# Side-chain swaps in a nanobody against a Halobacteriovorax marinus acetyltransferase

The target is an acetyltransferase from Halobacteriovorax marinus, possibly just one domain of the protein. The site lies along its N-terminal strand and neighboring parts of the fold.

Target sequence: MDLKISKSFNQNAIATLYKNKHDLKLAFPSAKYPVDMKDWHDWIEKTESENFSLLWENKDGFISHLAIKSFREKPGIVYLCFFIIDEKYRGKGLSSKILDDAYRFVREELSKSELWLVVDPKNKKAFNIYLNEGFKVIDEREAGLRMMKQL

Starting nanobody (VHH): QVQLVESGGGSVQAGGSLRLSCAASGSLKSFLQVGWFRQAPGKEREGVAALFTVGDFTYYADSVKGRFTVSLDNAKNTVYLQMNSLKPEDTALYYCAAGRVRPTRRLEEEDADYWGQGTQVTVSA

Structure prediction before any mutation:
């Protein structure tokens, strides 16, 4: 599987990966369902941060996607957002390999050492993945638990 | 929008050198890759060399490593490909390309958004 990096979202990838309403609501609660690319374009084009789309694919289609948000005014703060693995690739142990690629991008290309995220604690699968990846709960936000991993 | 115009192609004997230039008529700031592809007769277009604008990385195809160098002159908004120790198998139409998608393994045609017209390089034995 190949990682591709962009400053914009691939419309076909987002529509394909988020065909399930529950998955979309977990990742991007304020976004419209079915996928409305205006929500995604508005998010990635915000000027307070430098934002990246990370897309994993193979010859058969899209495997996984996440976004990286690197705040301009808060040096050292980078967020992992919108993490999803396509349904047919779930339960195959791919999350660790995908996240390792993201850690390398943040550490080596963005030169940042802390990766943050917010997860709904009711999303037990994602929360457990992040715990197993070495993320630690830092505090509580309106949207869920804020976690951080030292890279 | 950006327009890409290649120059510097020509004929040279094996062992020679050429420098290709790619002048951009617009900003390259929004792109994650800028570089060079080539297409030899009867073959698919392949990635040759590129600058990746995040992390300051360069890409070279295995067939050109150590012989070709890609560089950017920000003042002239121009990308260069210095080609040394040229071989007959380097004969191809060379294209400048820029893309908003950056690959992590190899250059792919589908990741480039803007293309030049191409400049011919012919290397005789």
């Amino acid at each position: 599987m190949d990682l591709k990096i962009s400053k914009s979202f691939n419309q076909n990838a987002i529509a394909t990966l988020y065909k399930n309403k529950h998955d979309l609501k977990l990742a991007f609660p304020s976004a419209k369902y079915p996928v409305d690319m205006k929500d995604w374009h508005d998010w990635i084009e915000k000027t307070e941060s430098e934002n990246f789309s990370l897309l994993w694919e193979n010859k058969d289609g899209f495997i996984s996607h996440l976004a990286i948000k690197s705040f301009r005014e808060k040096p050292g703060i980078v967020y992992l957002c919108f993490f999803i693995i396509d349904e047919k690739y779930r339960g195959k142990g791919l999350s660790s390999k995908i996240l390792d690629d993201a850690y390398r991008f943040v550490r080596e290309e963005l030169s940042k050492s802390e990766l943050w995220l917010v997860v709904d604690p009711k999303n037990k699968k994602a929360f457990n993945i992040y715990l197993n990846e070495g993320f630690k709960v830092i505090d509580e936000r309106e949207a869920g638990l804020r976690m951080m991993k030292q890279l | 929008q950006v327009q890409l115009v290649e120059s510097g192609g020509g004929s040279v004997q094996a062992g020679g050198s050429l420098r290709l230039s790619c002048a951009a008529s617009g900003s390259l700031k929004s792109f994650l890759q800028v570089g060079w592809f080539r297409q030899a007769p009867g073959k698919e277009r392949e990635g040759v060399a590129a600058l990746f604008t995040v992390g300051d990385f360069t890409y070279y195809a295995d067939s050109v490593k150590g012989r070709f160098t890609v560089s950017l002159d920000n003042a002239k908004n121009t990308v260069y490909l210095q080609m040394n120790s040229l071989k007959p198998e380097d004969t191809a139409l060379y294209y400048c390309a820029a893309g908003r998608v950056r690959p992590t393994r190899r250059l792919e045609e589908e990741d480039a958004d803007y293309w030049g017209q191409g400049t011919q390089v012919t290397v005789s034995a």

Residues are numbered sequentially along each chain, not by an antibody scheme. Every structure here was computed, and every effect on binding is a prediction from the modelled interface, not a measurement.

On the target, the site takes in the stretch from Met1 to Ser8, strand residues Glu50 and Phe52, and helical residues including Glu45, Phe105, Glu109 and Leu110. Each design was made from the best design so far and compared with it. All swaps are in the binder.

## Val101Thr

Val101, in CDR3, packed against the target's Lys4. With Val101Thr, predicted binding improved, and the swap was kept.

Threonine still touched Lys4, but also packed on and hydrogen-bonded to the target's Ser6. It has nearly valine's shape with a hydroxyl in place of a methyl, which probably suits a position beside a serine. Binder Arg100 also gained hydrogen bonds to the backbone of target Lys7, although binder Thr104 lost its bond to target Leu3.

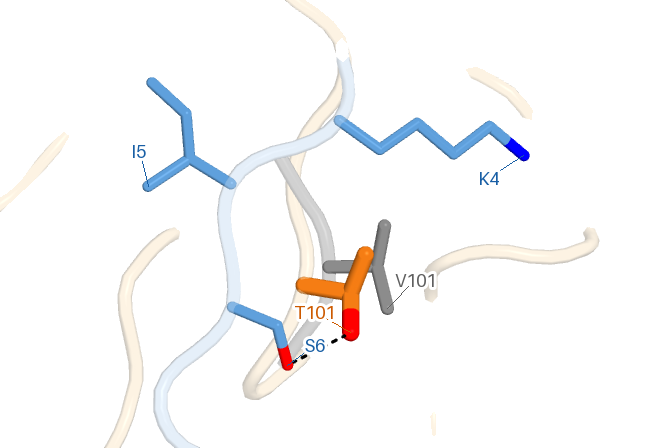
Val101Thr beside target Lys4, Ile5 and Ser6, with the old side chain in gray, the new one in orange and target residues in blue. Each close-up shows one of several predicted models, with close polar atoms joined by dashes; a bond that most other predictions lack is treated as absent in the text.

## Phe52Asn

The binder's Phe52, in CDR2, had no consistent contact with the target. Phe52Asn came out as probably a worse binder and was not kept.

The asparagine only grazed the target's Glu109. The contacts don't explain the decline, though the aromatic ring may have been supporting the binder's own loops.

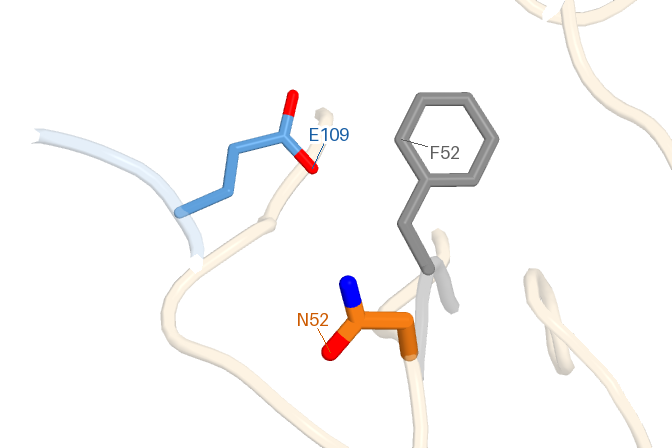
Phe52Asn shown with target Glu109.

## Phe52Asn + Val54Leu + Pro103Ser

Binder Phe52 was again without a partner, Val54 in CDR2 lay against the target's Phe52 and Glu109, and Pro103 in CDR3 just brushed target Leu3 and Lys4. Put simply, these swaps were predicted to make the nanobody stick more tightly, and all three were carried forward.

This time Asn52 hydrogen-bonded to target Glu109. Leu54 packed on the target's Phe52 and Phe105, a natural setting for a longer hydrophobic side chain, while Ser103 stayed as peripheral as the proline. Binder Thr104 regained its bond to target Leu3. Since Phe52Asn had fared worse alone, its value seems to depend on its neighbors, and no single swap can take the credit.

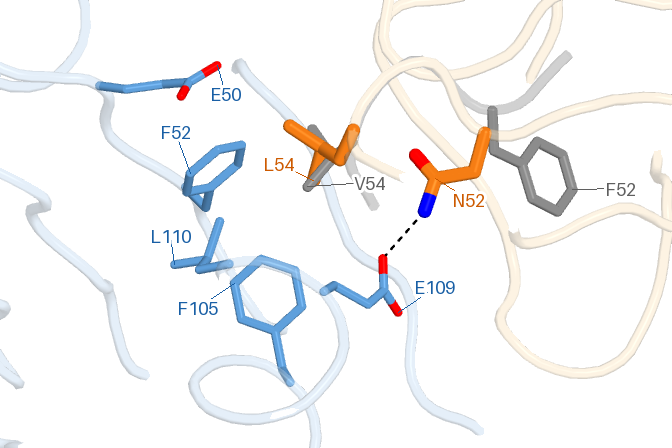
Val54Leu and Phe52Asn with target Glu50, Phe52, Phe105, Glu109 and Leu110.

## Asn52Asp + Leu54Val

Asn52 hydrogen-bonded to target Glu109, and Leu54 touched the target's Phe52 and Phe105. This variant's computed affinity decreased, so it was set aside.

Asp52 put a negative charge next to Glu109 in place of the hydrogen bond. Val54 still reached the target's Phe52 but fell short of Phe105. Charge repulsion, reduced packing or both could account for the result.

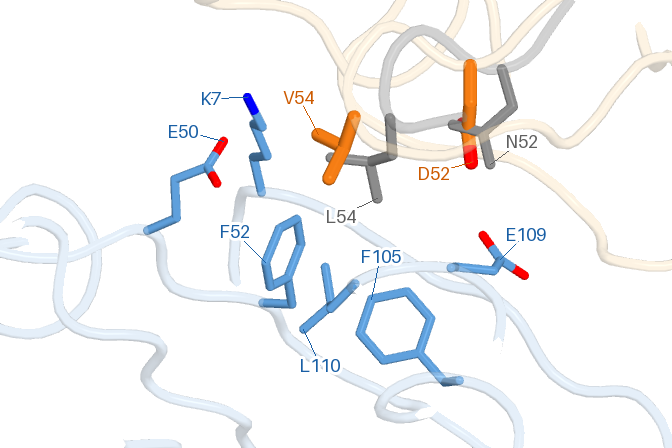
Leu54Val and Asn52Asp with target Phe52, Phe105, Glu109 and nearby residues.

## Leu54Met + Arg100Phe + Arg102Lys

Leu54 sat on the target's aromatic pair. In CDR3, Arg100 bonded along target Ser6, Lys7 and Ser8 and formed a salt bridge with Glu45. Arg102 paired backbones with target Ile5, packed on it and bridged to Glu109. With these swaps, the modelled grip was worse, and none was kept.

Met54 left the aromatics for target Leu110. Phe100 retained the main-chain bonds and the packing on Lys7, but lost arginine's polar side-chain contacts, including Ser8 and Glu45. Lys102 reproduced the old contacts, so the other two swaps are the likelier causes.

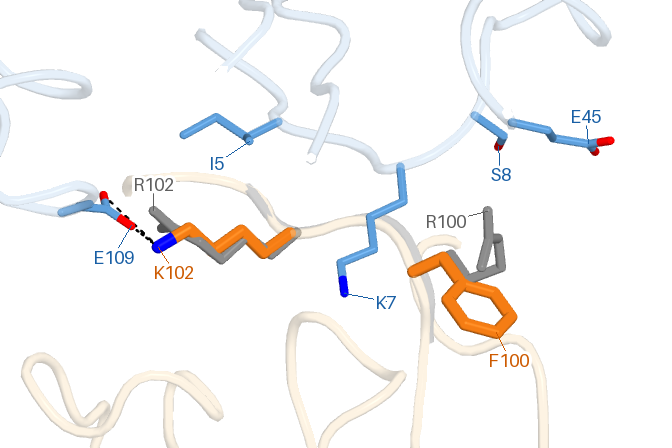
Arg100Phe and Arg102Lys with target Ile5, Lys7, Ser8, Glu45 and Glu109.

## Leu54Gly

This swap removed the side chain that rested on the target's Phe52 and Phe105. The predicted result was weaker binding, and the leucine stayed.

Gly54 made no lasting contact, and binder Arg100 lost its hydrogen bond to target Ser8. As a single swap, this is more direct evidence for the leucine. Together with valine and methionine, it suggests that the position benefits from a side chain shaped to cover both rings.

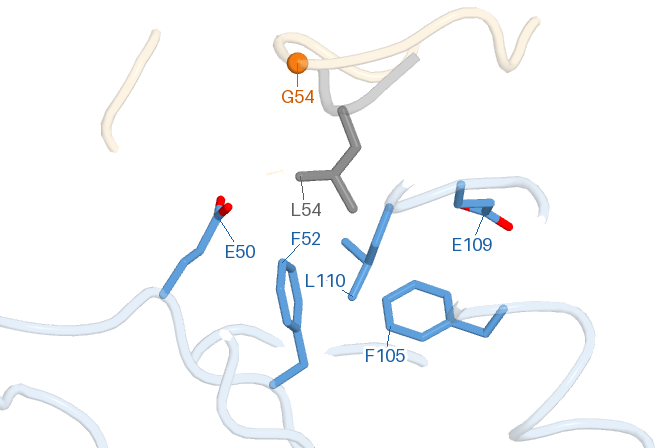
Leu54Gly with target Glu50, Phe52, Phe105, Glu109 and Leu110.

## Ser30Asp + Arg100Thr + Asp111Tyr

Ser30, in CDR1, lightly touched target Lys7. Arg100 held its network from target Ser6 to Ser8 and Glu45, while Asp111 in CDR3 packed on and formed a salt bridge with target Lys4. The combination was predicted to be a far worse binder and was dropped.

Asp30 remained marginal despite the nearby lysine, and Thr100 kept only its main-chain bonds. Tyr111 still packed on Lys4, but offered a hydrogen bond in place of a salt bridge, and binder Glu110 lost its bridge to that lysine too. Losing charge pairs in separate parts of the site plausibly explains the large drop.

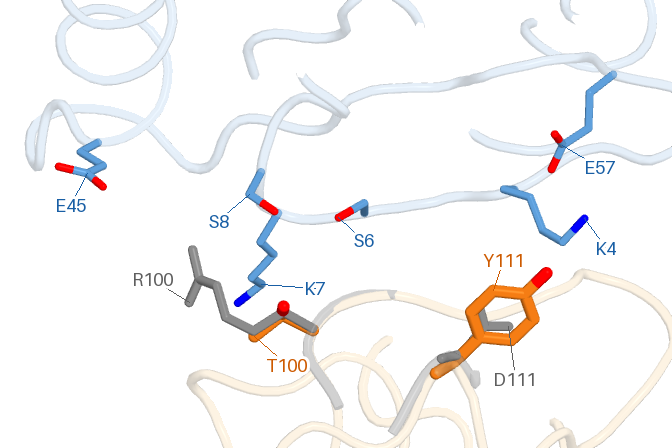
Arg100Thr and Asp111Tyr with target Lys4, Ser6, Lys7, Ser8, Glu45 and Glu57.

## Asp56Gly + Thr101Glu + Thr104Gly

Asp56, in CDR2, had no regular partner on the target. Thr101 touched target Lys4 and Ser6, and Thr104 in CDR3 bonded to the backbone of target Leu3 and packed on Leu3 and Ile5. These swaps were predicted to make the nanobody stick far less tightly, and they were discarded.

The complex could not be modelled with confidence, so there were no new contacts to read. Glutamate may be too long for position 101, and glycine at 104 would remove packing and loosen the loop, but neither idea was tested alone.

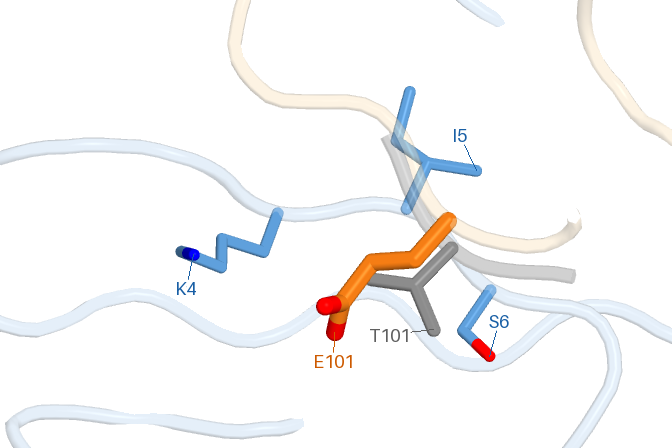
Thr101Glu with target Lys4, Ile5 and Ser6.

## Arg100Met + Arg106Tyr

Arg100 reached target Lys7, Ser8 and Glu45 with its side chain, and Arg106 in CDR3 formed a salt bridge with target Asp2. This variant's predicted affinity fell sharply, leaving the best design so far unchanged.

Met100 kept only main-chain bonds, and Tyr106 found no stable partner. Binder Thr104 also lost its bonds to target Leu3 and its packing on Ile5. Every replacement for Arg100 gave up Ser8 and Glu45, which suggests that its long, charged side chain matters, although it was never swapped alone.

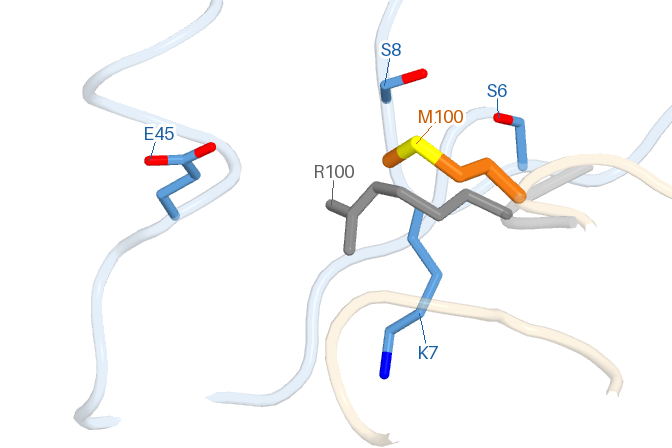
Arg100Met with target Ser6, Lys7, Ser8 and Glu45.

## Arg102Leu + Arg106Leu

Arg102 lay along target Ile5 and bridged to Glu109, while Arg106 bridged to target Asp2. With leucine at both positions, the computed grip was far worse, and the arginines were retained.

No reliable binding arrangement emerged. Leucine can mimic some of arginine's packing but cannot pair with an acid, so the missing salt bridges are a reasonable suspect.

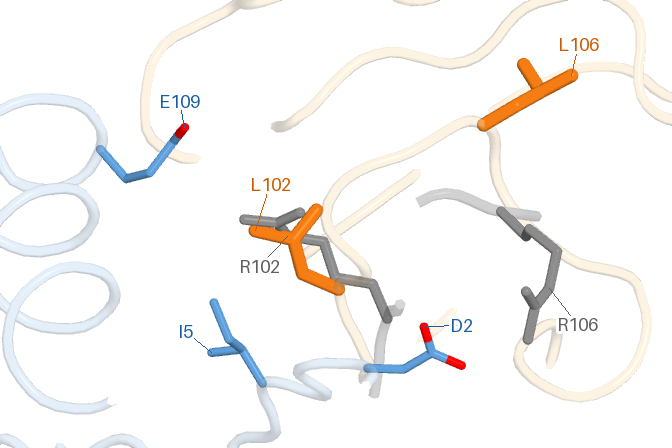
Arg102Leu and Arg106Leu with target Asp2, Ile5 and Glu109.

## Arg102Leu + Arg106Val

The same arginines, partners of target Glu109 and Asp2, were replaced, now with valine at 106. The takeaway was a steep decline in predicted binding, and this pair was not kept either.

Again the binder's placement was too uncertain to interpret. A smaller hydrophobic residue at 106 offered no rescue, consistent with a need for positive charge at one or both positions.

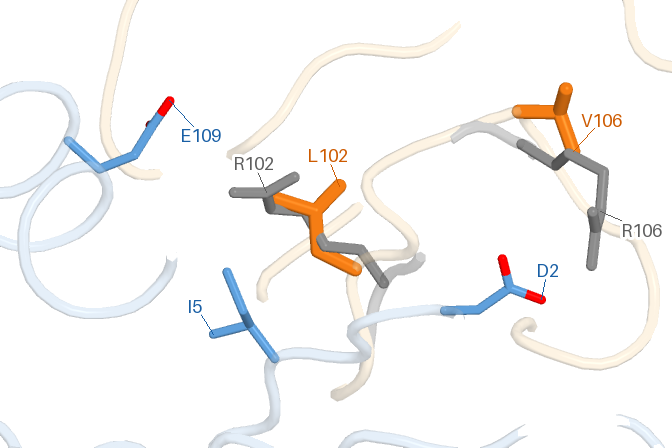
Arg102Leu and Arg106Val with target Asp2, Ile5 and Glu109.

## Gly55Asn + Glu108Asp

Gly55, in CDR2, made no persistent contact, and the binder's Glu108 in CDR3 formed a salt bridge with target Lys4. This design was probably a better binder by the prediction, and it became the best design so far.

Asn55 packed on target Glu109, as did binder Leu54, while the shorter Asp108 preserved the bridge to Lys4. In CDR1, a backbone bond to target Lys7 shifted from Lys29 to Ser30. The added packing may have outweighed a new, potentially repulsive approach of binder Arg106 to Lys4, but the swaps were not tested separately.

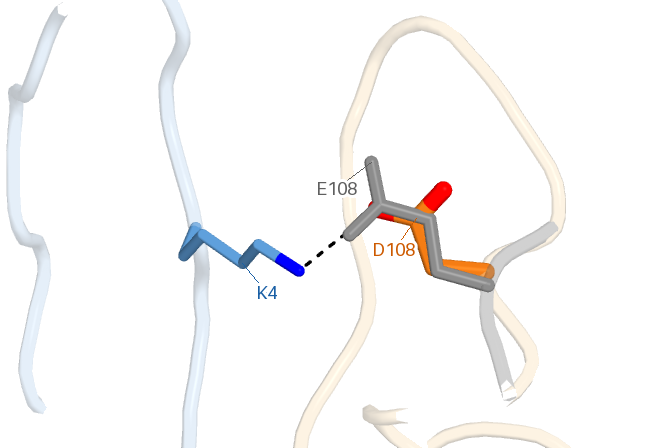
Glu108Asp with target Lys4.

## Ser103Arg + Thr104Ser

By now Ser103 packed against target Lys4, and Thr104 held target Leu3 and Ile5. In the model, these swaps made the nanobody stick less tightly, so they were left out.

Arg103 still touched Lys4 but brought a like charge to it. Ser104, lacking threonine's methyl group, lost steady contact, and binder Arg105 and Arg106 both lost their bridges to target Asp2. Repulsion, poorer packing or both may have unseated this part of CDR3.

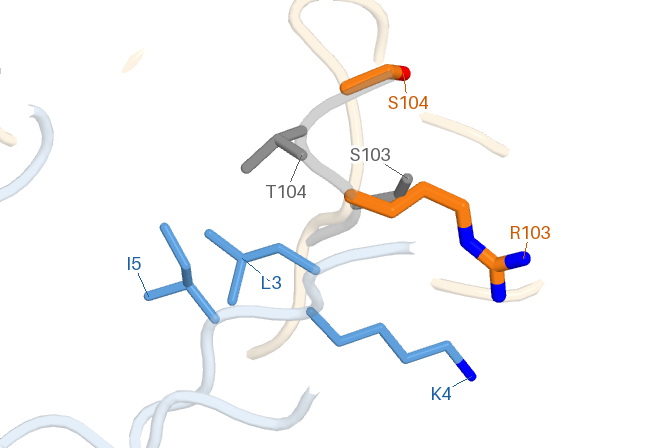
Ser103Arg and Thr104Ser with target Leu3, Lys4 and Ile5.

## Asp111Leu

Asp111 packed on target Lys4 and paired with its charge. The Asp111Leu variant's expected affinity decreased, and the aspartate stayed.

Leu111 no longer held the target. Binder Thr101 also lost its packing on Lys4, and binder Ser30 and Thr104 lost hydrogen bonds. Along with the earlier tyrosine, this suggests that the position needs a negative charge more than it needs bulk.

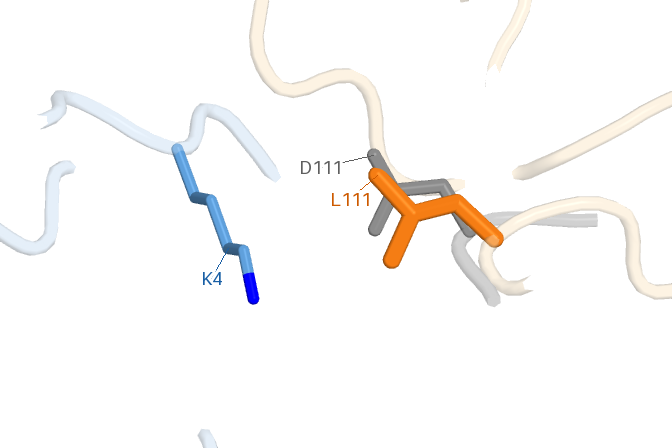
Asp111Leu with target Lys4.

## Arg105Tyr

Arg105, in CDR3, formed a salt bridge with target Asp2. With Arg105Tyr, the predicted grip was worse, and the swap was not adopted.

Tyr105 made only glancing contact with target Glu109, and binder Thr104 lost both its bonds to and its packing on target Leu3. The bridge to Asp2 probably helped hold this end of CDR3 against the strand.

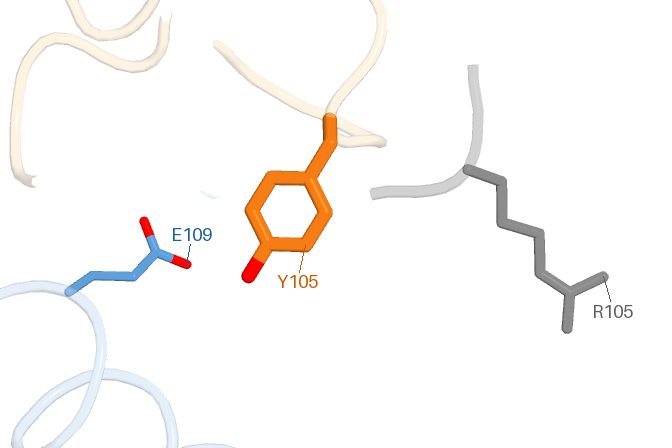
Arg105Tyr with target Glu109, the old binder laid onto the new pose.

## The best design overall

The best design carried Phe52Asn + Val54Leu + Gly55Asn + Val101Thr + Pro103Ser + Glu108Asp. It was predicted to bind far better than the starting nanobody, with a confidently modelled interface.

Final sequence: QVQLVESGGGSVQAGGSLRLSCAASGSLKSFLQVGWFRQAPGKEREGVAALNTLNDFTYYADSVKGRFTVSLDNAKNTVYLQMNSLKPEDTALYYCAAGRTRSTRRLDEEDADYWGQGTQVTVSA

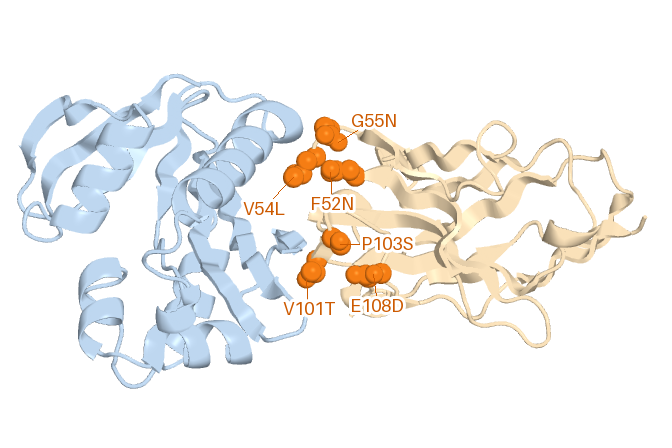
The whole final complex, with the target in pale blue, the binder in pale orange and side chains that differ from the start as orange spheres.

## What this target wants from a binder

The predictions favor a CDR3 that runs along the target's N-terminal strand, with binder positions 100, 102 and 104 pairing backbones with target Lys7, Ile5 and Leu3. Threonine suits position 101, where its hydroxyl meets target Ser6, and apparently 104, where it packs on target Leu3 and Ile5.

Around that pairing, they favor complementary charges: binder Arg100 for target Glu45, a basic residue at 102 for target Glu109, and arginines at 105 and 106 for target Asp2. Acids at binder positions 108, 110 and 111 surround target Lys4. Single swaps support Arg105 and Asp111, while the case for the others rests on contacts and combined swaps.

In CDR2, the models favor leucine at 54 against the target's Phe52 and Phe105. Neutral asparagines at 52 and 55 fit beside target Glu109, though Asn52 appeared in an improved design only alongside other swaps.

The predictions argue against replacing the charge pairs with hydrophobic or aromatic residues, shrinking positions 54 or 104, and placing an acid beside target Glu109 or another base at 103 beside target Lys4.